Q: What surface does this small binder cover on its target, a bacterial RelE/ParE family toxin from a type II toxin-antitoxin system?

The target sequence is: MMHPSSKSPLTRLVYDGRVLRIEFYVAPNGTAPAEDWLEQLSVAAQQKFAALFVRMGDTGKIWNERKFKHLTGTDQLFEFKVEADRILCFFFVGRRLILMHGFRKAVDKTPQREIDRAEAYKKDFEGRARYEN

The binder starts as: MKEIKKLRVKVDFDPPEEVLEEIFDHVGPAFYVSGNEDEGKIYILNIDEQKFYALDKGAEYEIEVDDDNNVEVTRLTEN

Predicted complex (target, then binder):
């Protein structure tokens, strides 16, 4: 017997904006890697990311590549950027932007391990979203 | 009868925000428009259809949008 209240949600709401809904990905074990990582940052960094989420949710546009960028060589992955900190995300059906995980970038190129990790989260999300209809 | 709006845009490297805004105003908020300077491209993503279009910087395009948010991208300048 399945109890909905004991089942991990697919996402946790960040900001329900005018044109996009911004959400944290939640893994099957109930952790939200982007949320957990963001909470470890300084208050100033958290506020800067929050401002970007609000701007993206309300306008659907952030064109400064120092703030938001398509990730080169990926299948539709994007990143939010604050200083050296990054949050990887992807757009999903229903005008949703799903935040997968964050990391601190030490070099100009995004490490392949972070791309692989984001791809795995995306695959998990899409698989579970298909079954929940 | 569908109405088709046409935009002719030269995708250059400077300043990209003005070009991105012009494209976004044309295709509308059902799309995400993004630059990627490292690839030398501008992307247009139809979010709900998951259709992805890539425009090379340095080239000229005609972007057609109909009432159903169908987009056709035609390169006008070969390079």
């Amino acid at each position: 017997m399945m109890h909905p209240s004991s089942k991990s949600p697919l996402t946790r709401l960040v900001y329900d904006g005018r044109v996009l809904r911004i959400e944290f990905y939640v893994a099957p074990n109930g952790t939200a890697p982007a949320e957990d990582w963001l909470e470890q940052l300084s208050v100033a960094a958290q506020q800067k990311f929050a401002a970007l989420f609000v701007r993206m949710g309300d306008t659907g546009k952030i064109w400064n590549e120092r703030k938001f960028k398509h990730l080169t060589g990926t299948d539709q992955l994007f990143e939010f950027k604050v200083e050296a900190d990054r949050i990887l995300c992807f757009f999903f059906v229903g005008r949703r932007l799903i935040l997968m995980h964050g990391f601190r970038k030490a070099v100009d190129k995004t490490p392949q391990r972070e791309i692989d990790r984001a791809e795995a989260y995306k695959k998990d999300f899409e698989g579970r979203a298909r079954y929940e209809n | 009868m569908k109405e088709i709006k046409k935009l002719r845009v030269k995708v250059d490297f400077d300043p990209p925000e003005e070009v991105l805004e012009e494209i976004f105003d044309h295709v509308g908020p059902a799309f995400y428009v993004s630059g990627n300077e490292d690839e030398g491209k501008i992307y247009i993503l139809n979010i709900d259809e998951q259709k992805f279009y890539a425009l090379d910087k340095g080239a000229e395009y005609e972007i057609e949008v109909d009432d159903d948010n169908n987009v056709e991208v035609t390169r006008l300048t070969e390079n």

A: It covers a hydrophobic patch formed by target M56, F68, F78 and F91, together with the neighboring loop that carries K61, W63 and E65. Around these lie the polar target residues K69, H70, T72 and Q76, and a loop running through G94 and R95. The binder lays its first helix against W63 and its strands across the patch. All structures and effects on binding described here come from computation, with no measurement behind them.

Q: What does D38V do in the binder?

A: It is expected to hurt. D38 sits in a loop and forms a salt bridge with target K69. Valine has no charge to offer the lysine, and the model can no longer place the binder reliably, which suggests that a greasy side chain suits this polar edge poorly. The starting design stays.

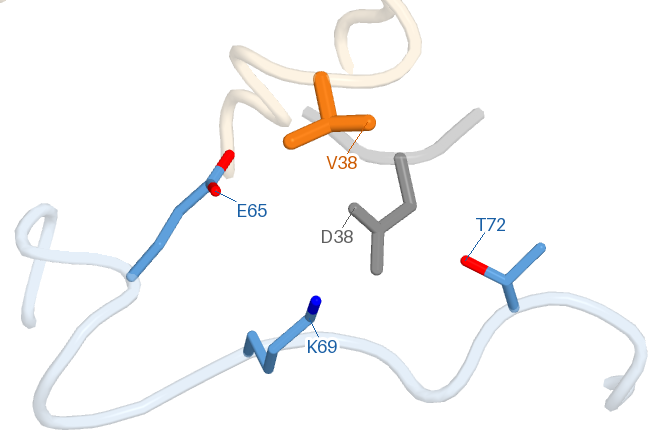
Binder change D38V near target E65, K69 and T72, with the old side chain gray, the new one orange and target residues blue. Each close-up shows one of several predicted models, with close polar atoms joined by dashes; the discussion ignores those that don't recur across predictions.

Q: What about N36Q together with D48I?

A: This design is predicted to bind worse, and its docking is uncertain. N36, on the second strand, hydrogen bonds with target E65, H70 and T72, while the loop residue D48 bonds to the backbone of target G94 and R95. Glutamine has a longer reach and isoleucine has no polar group, so either could be responsible. Neither is kept.

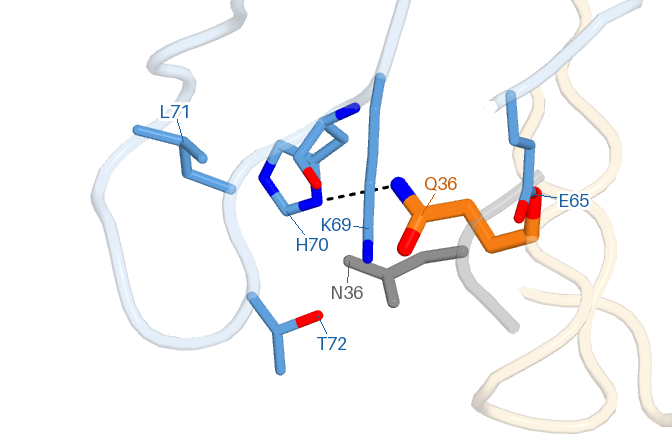
Binder change N36Q beside target E65, K69, H70, L71 and T72.

Q: And G35H with N36S?

A: The predicted effect is strongly positive. G35, on the second strand, only grazes target E65 and H70, whereas histidine rests against E65 and hydrogen bonds to it. The shorter S36 gives up the asparagine's hydrogen bonds. Elsewhere, binder Q50 gains a bond to target Q76 and binder F52 reaches H70, while bonds to target R95 and G73 disappear. The new histidine contact may contribute, but the two changes cannot be separated. Both go into the best design so far.

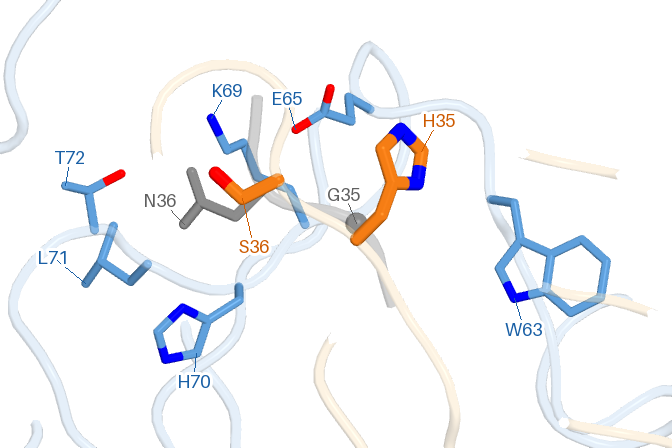
Binder changes G35H and N36S with target W63, E65, K69, H70, L71 and T72.

Q: How does H35D compare with that?

A: It is expected to be a weaker binder. Aspartate loses the hydrogen bond and close fit with target E65, although binder D38 picks up a bond to T72. Histidine can donate a hydrogen bond to glutamate, whereas aspartate probably repels it. H35 stays.

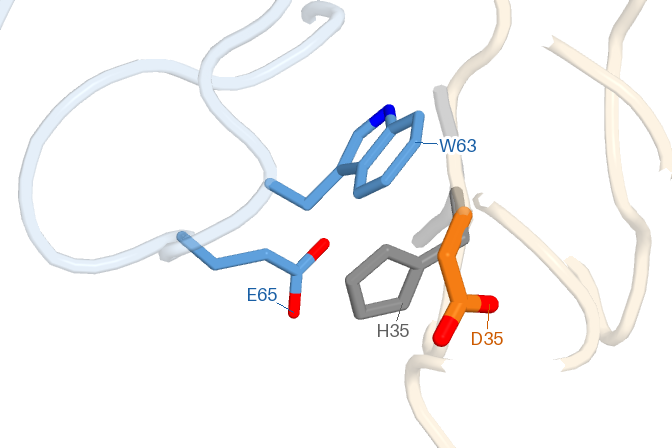
Binder change H35D near target W63 and E65.

Q: What happens with D38E?

A: Predicted binding is about the same. The longer acid trades the salt bridge with target K69 for a hydrogen bond to T72. Set beside the valine result, this suggests that polar character matters more here than one particular partner. D38 remains.

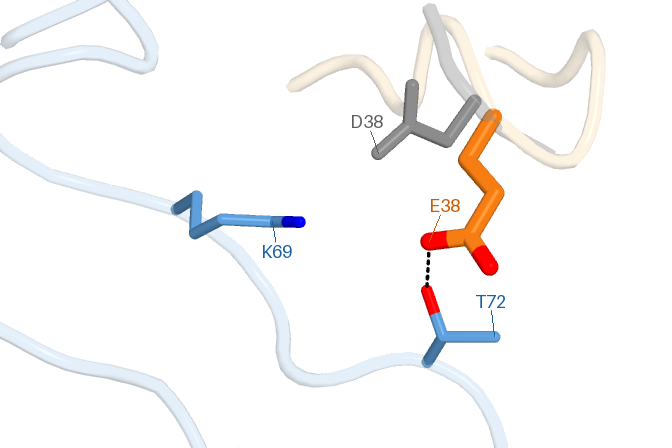
Binder change D38E between target K69 and T72.

Q: How about E21R and L45I?

A: The design is far less likely to bind, by the model, which finds no dependable arrangement for it. E21, in the first helix, forms a salt bridge with target K61 and lies against W63, so arginine would put one positive charge beside another. L45, on the third strand, touches target F91, and isoleucine branches closer to the backbone, which may spoil that fit. Either could account for the loss, and both are dropped.

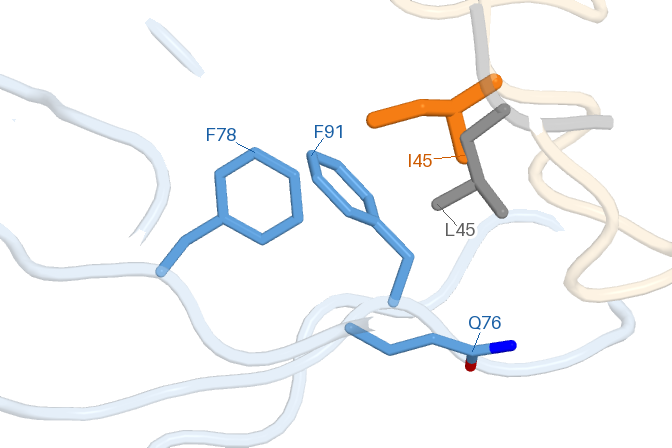
Binder change L45I near target Q76, F78 and F91.

Q: What does D48S do by itself?

A: It is expected to hurt a great deal. D48 hydrogen bonds to the backbone of target G94, while serine merely brushes V93, and binder F52 also loses contact with F78. A carboxylate is a good acceptor for a backbone NH, and the shorter, neutral serine seems unable to hold this loop in the same way. D48 stays.

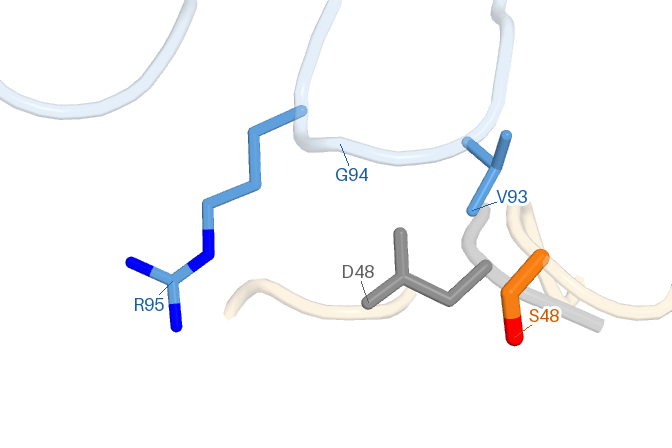
Binder change D48S beside target V93, G94 and R95.

Q: And F52E?

A: This one is predicted to bind better. F52, on the fourth strand, lies against target H70, D75, Q76 and F78. Glutamate replaces that packing with a hydrogen bond to H70. Nearby, binder S34 also bonds to H70, and binder E39 and Y43 gain contacts with T72. This largely polar rim appears to prefer a hydrogen-bonding acid to a ring. E52 joins the best design so far.

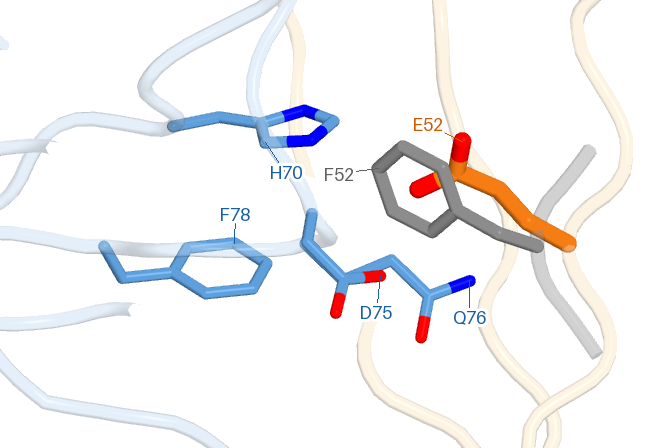
Binder change F52E among target H70, D75, Q76 and F78.

Q: What comes of S34L with Y43H?

A: The predicted effect is strongly negative, with no trustworthy placement of the binder. S34, on the second strand, hydrogen bonds to target H70, and Y43, on the third, rests on H70 and T72. Leucine cannot make the serine's bond, and histidine offers a smaller ring than tyrosine. Both alter the surroundings of H70, so the blame cannot be assigned, and neither is kept.

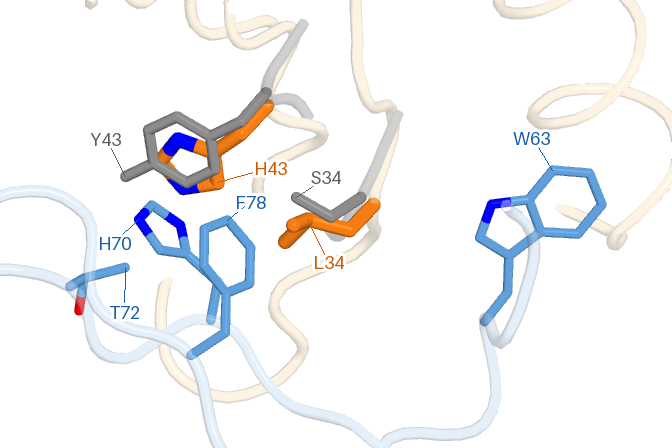
Binder changes S34L and Y43H with target W63, H70, T72 and F78.

Q: What about A30G?

A: It is expected to help. This loop position hardly touches target R95 with either residue. Binder E37 gains contact with target E65, and binder P29 loses contact with V19, but these shifts do not explain the result. Glycine may let the loop bend more comfortably. G30 is carried into the best design so far.

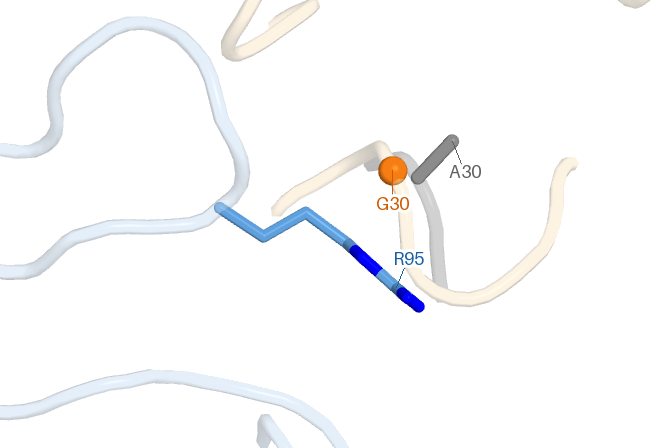
Binder change A30G near target R95.

Q: How do F24E and Y32L fare together?

A: The design is expected to be a much weaker binder, and its position on the target is unresolved. F24, in the first helix, covers target G60, K61 and W63. Y32, on the second strand, nestles among target M56, G60, F68, F78 and F91 and hydrogen bonds to the backbone of I62. Removing both rings probably strips away much of the hydrophobic contact, though their shares are unknown. Both rings stay.

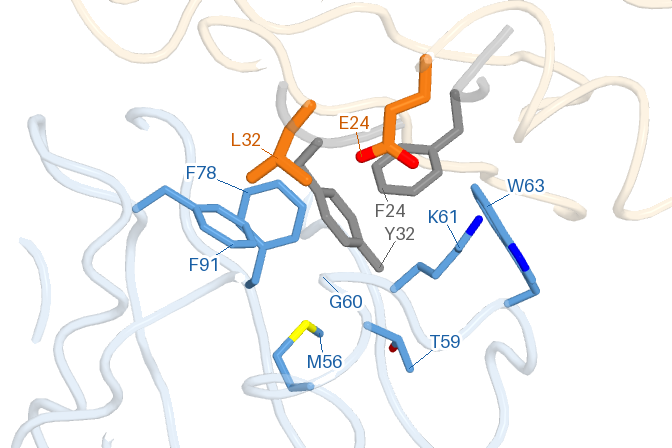
Binder changes F24E and Y32L with target M56, T59, G60, K61, W63, F78 and F91.

Q: And Y32N alone?

A: It is predicted to bind worse. Asparagine still touches target F78 and F91 but loses M56, G60, F68 and the bond to I62. Binder V33 also loses its backbone bond to target W63, and binder E21 rearranges against K61 and W63. A small polar side chain seems to leave the pocket underfilled, so Y32 is retained.

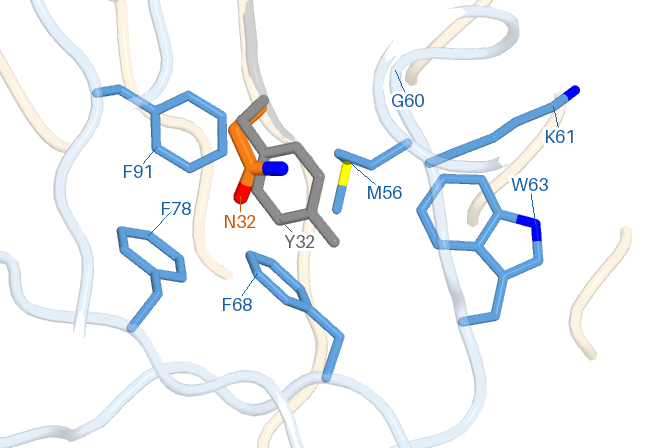
Binder change Y32N with target M56, G60, K61, W63, F68, F78 and F91.

Q: What is the effect of Y53W?

A: The predicted effect is neutral. Position 53 is on the binder's fourth strand, and neither ring makes lasting contact with the target, so the extra bulk has little to act on. Y53 remains.

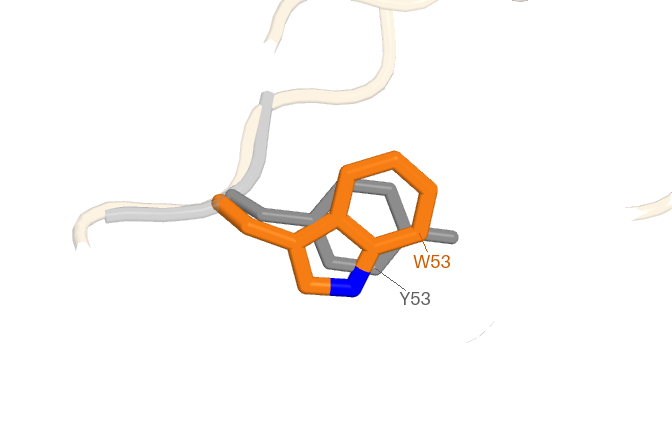
Binder change Y53W, with no target residue close enough to be drawn.

Q: What if Y32N comes with V71A?

A: Predicted binding is about level with the best design so far. N32 again keeps only target F78 and F91, and the bond from binder V33 to W63 is again lost. Binder position 71, on the sixth strand, has no steady hold on the target as valine or alanine. V71A may offset the loss indirectly, but the contacts do not show how. The pair is not adopted.

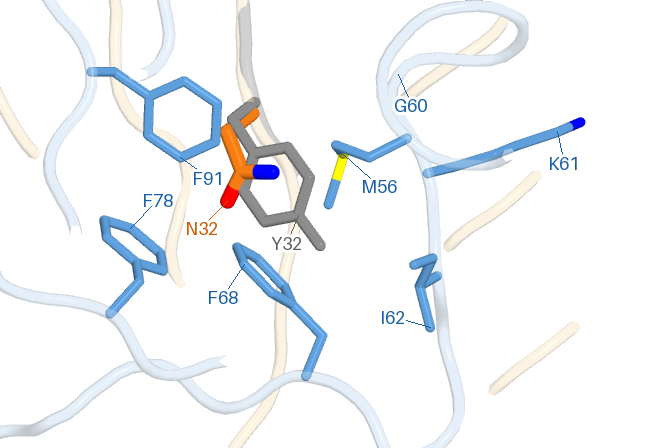
Binder change Y32N with target M56, G60, K61, I62, F68, F78 and F91.

Q: And Y32N with Y53W?

A: This design is less likely to bind, by the model. N32 now touches only target F91, and W53 stays clear of the target. Binder H35 gains contacts with W63 and E65, apparently too little to compensate. Given how each change behaves alone, losing Y32 is the likelier cause. Neither is kept.

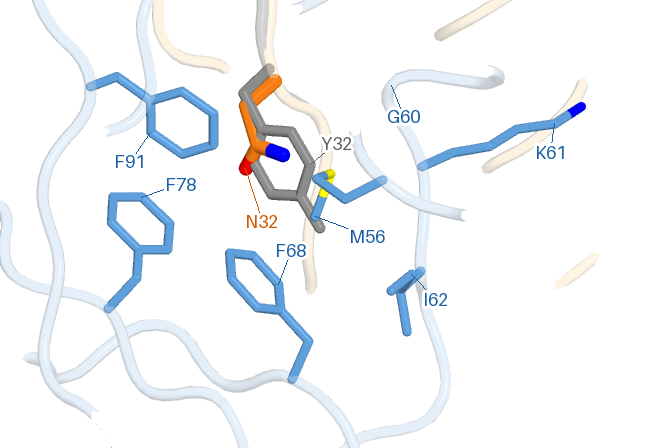
Binder change Y32N amid target M56, G60, K61, I62, F68, F78 and F91.

Q: What does D38E do now that E52 and G30 are in place?

A: It is expected to make little difference. By now D38 only skims target K69, and glutamate finds no steady partner. Binder H35 gains packing against E65 as binder E37 loses it. With little contact at stake, the two acids seem interchangeable, and D38 stays.

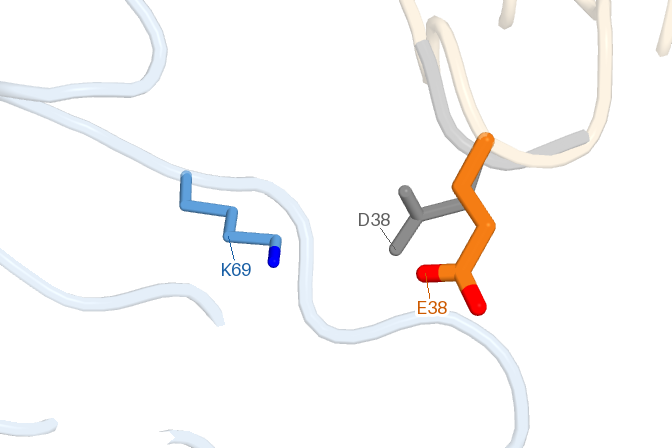
Binder change D38E near target K69.

Q: How about Y32M?

A: The predicted effect is negative. Methionine reaches target F68, F78 and F91 but misses M56 and G60, and it has no hydroxyl for the backbone of I62. The bond from binder V33 to W63 goes too. Hydrophobic character alone appears insufficient to replace tyrosine, which stays.

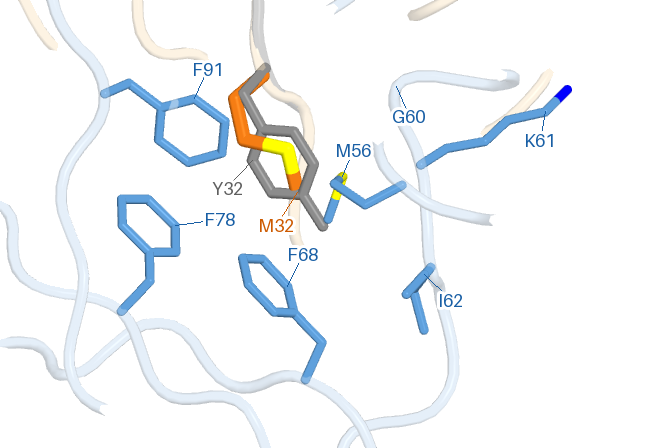
Binder change Y32M with target M56, G60, K61, I62, F68, F78 and F91.

Q: And E52Y?

A: It is expected to hurt. Tyrosine leans on target Q76 and gives up the hydrogen bond to H70, while binder E37 loses contact with E65. Like phenylalanine before it, this ring trails glutamate, supporting the inference that the site prefers an acid aimed at H70. E52 is kept.

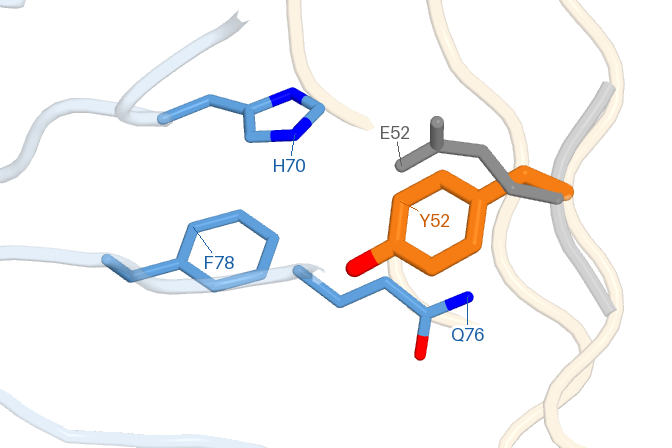
Binder change E52Y near target H70, Q76 and F78.

Q: Which design comes out best overall?

A: The one carrying A30G, G35H, N36S and F52E. It is predicted to bind far better than the starting design, and its modelled interface is confident.

Its sequence is: MKEIKKLRVKVDFDPPEEVLEEIFDHVGPGFYVSHSEDEGKIYILNIDEQKEYALDKGAEYEIEVDDDNNVEVTRLTEN

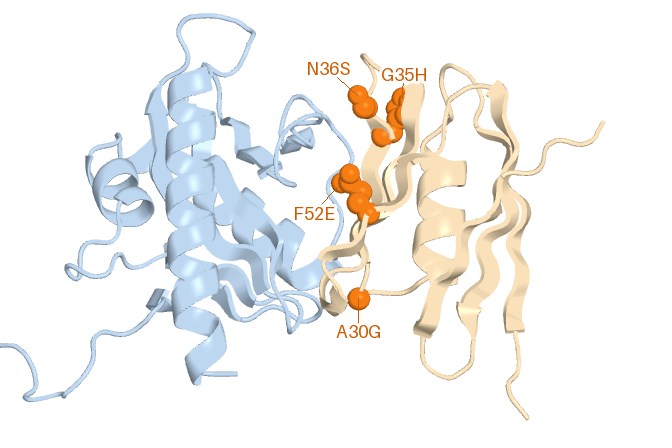
The whole final complex, with the target pale blue, the binder pale orange and side chains that differ from the start as orange spheres.

Q: What does this target want from a binder?

A: The predictions favor an aromatic center with polar edges. At the center, binder Y32 fills the pocket of target M56, F68, F78 and F91 and bonds to the I62 backbone. Smaller replacements generally do worse, with Y32N plus V71A an unexplained exception. Binder L45 and I47 extend the hydrophobic contact over F91, while L20, E21 and F24 cover target W63 and E21 pairs with K61. Of these supporting residues, E21, F24 and L45 are changed only in pairs, so their individual importance is uncertain.

At the edges, the predictions favor acids at binder position 48, for the target G94 backbone, and at 52, for H70, with Y43 resting on H70 and T72. They also favor glycine at 30 and the combination of H35 and S36, although the histidine's bond to E65 does not persist in the final model. Position 38 accepts either acid, and 53 accepts tyrosine or tryptophan. The choices to avoid, by the model, are a smaller side chain at 32, aspartate at 35, valine at 38, serine at 48 and phenylalanine or tyrosine at 52.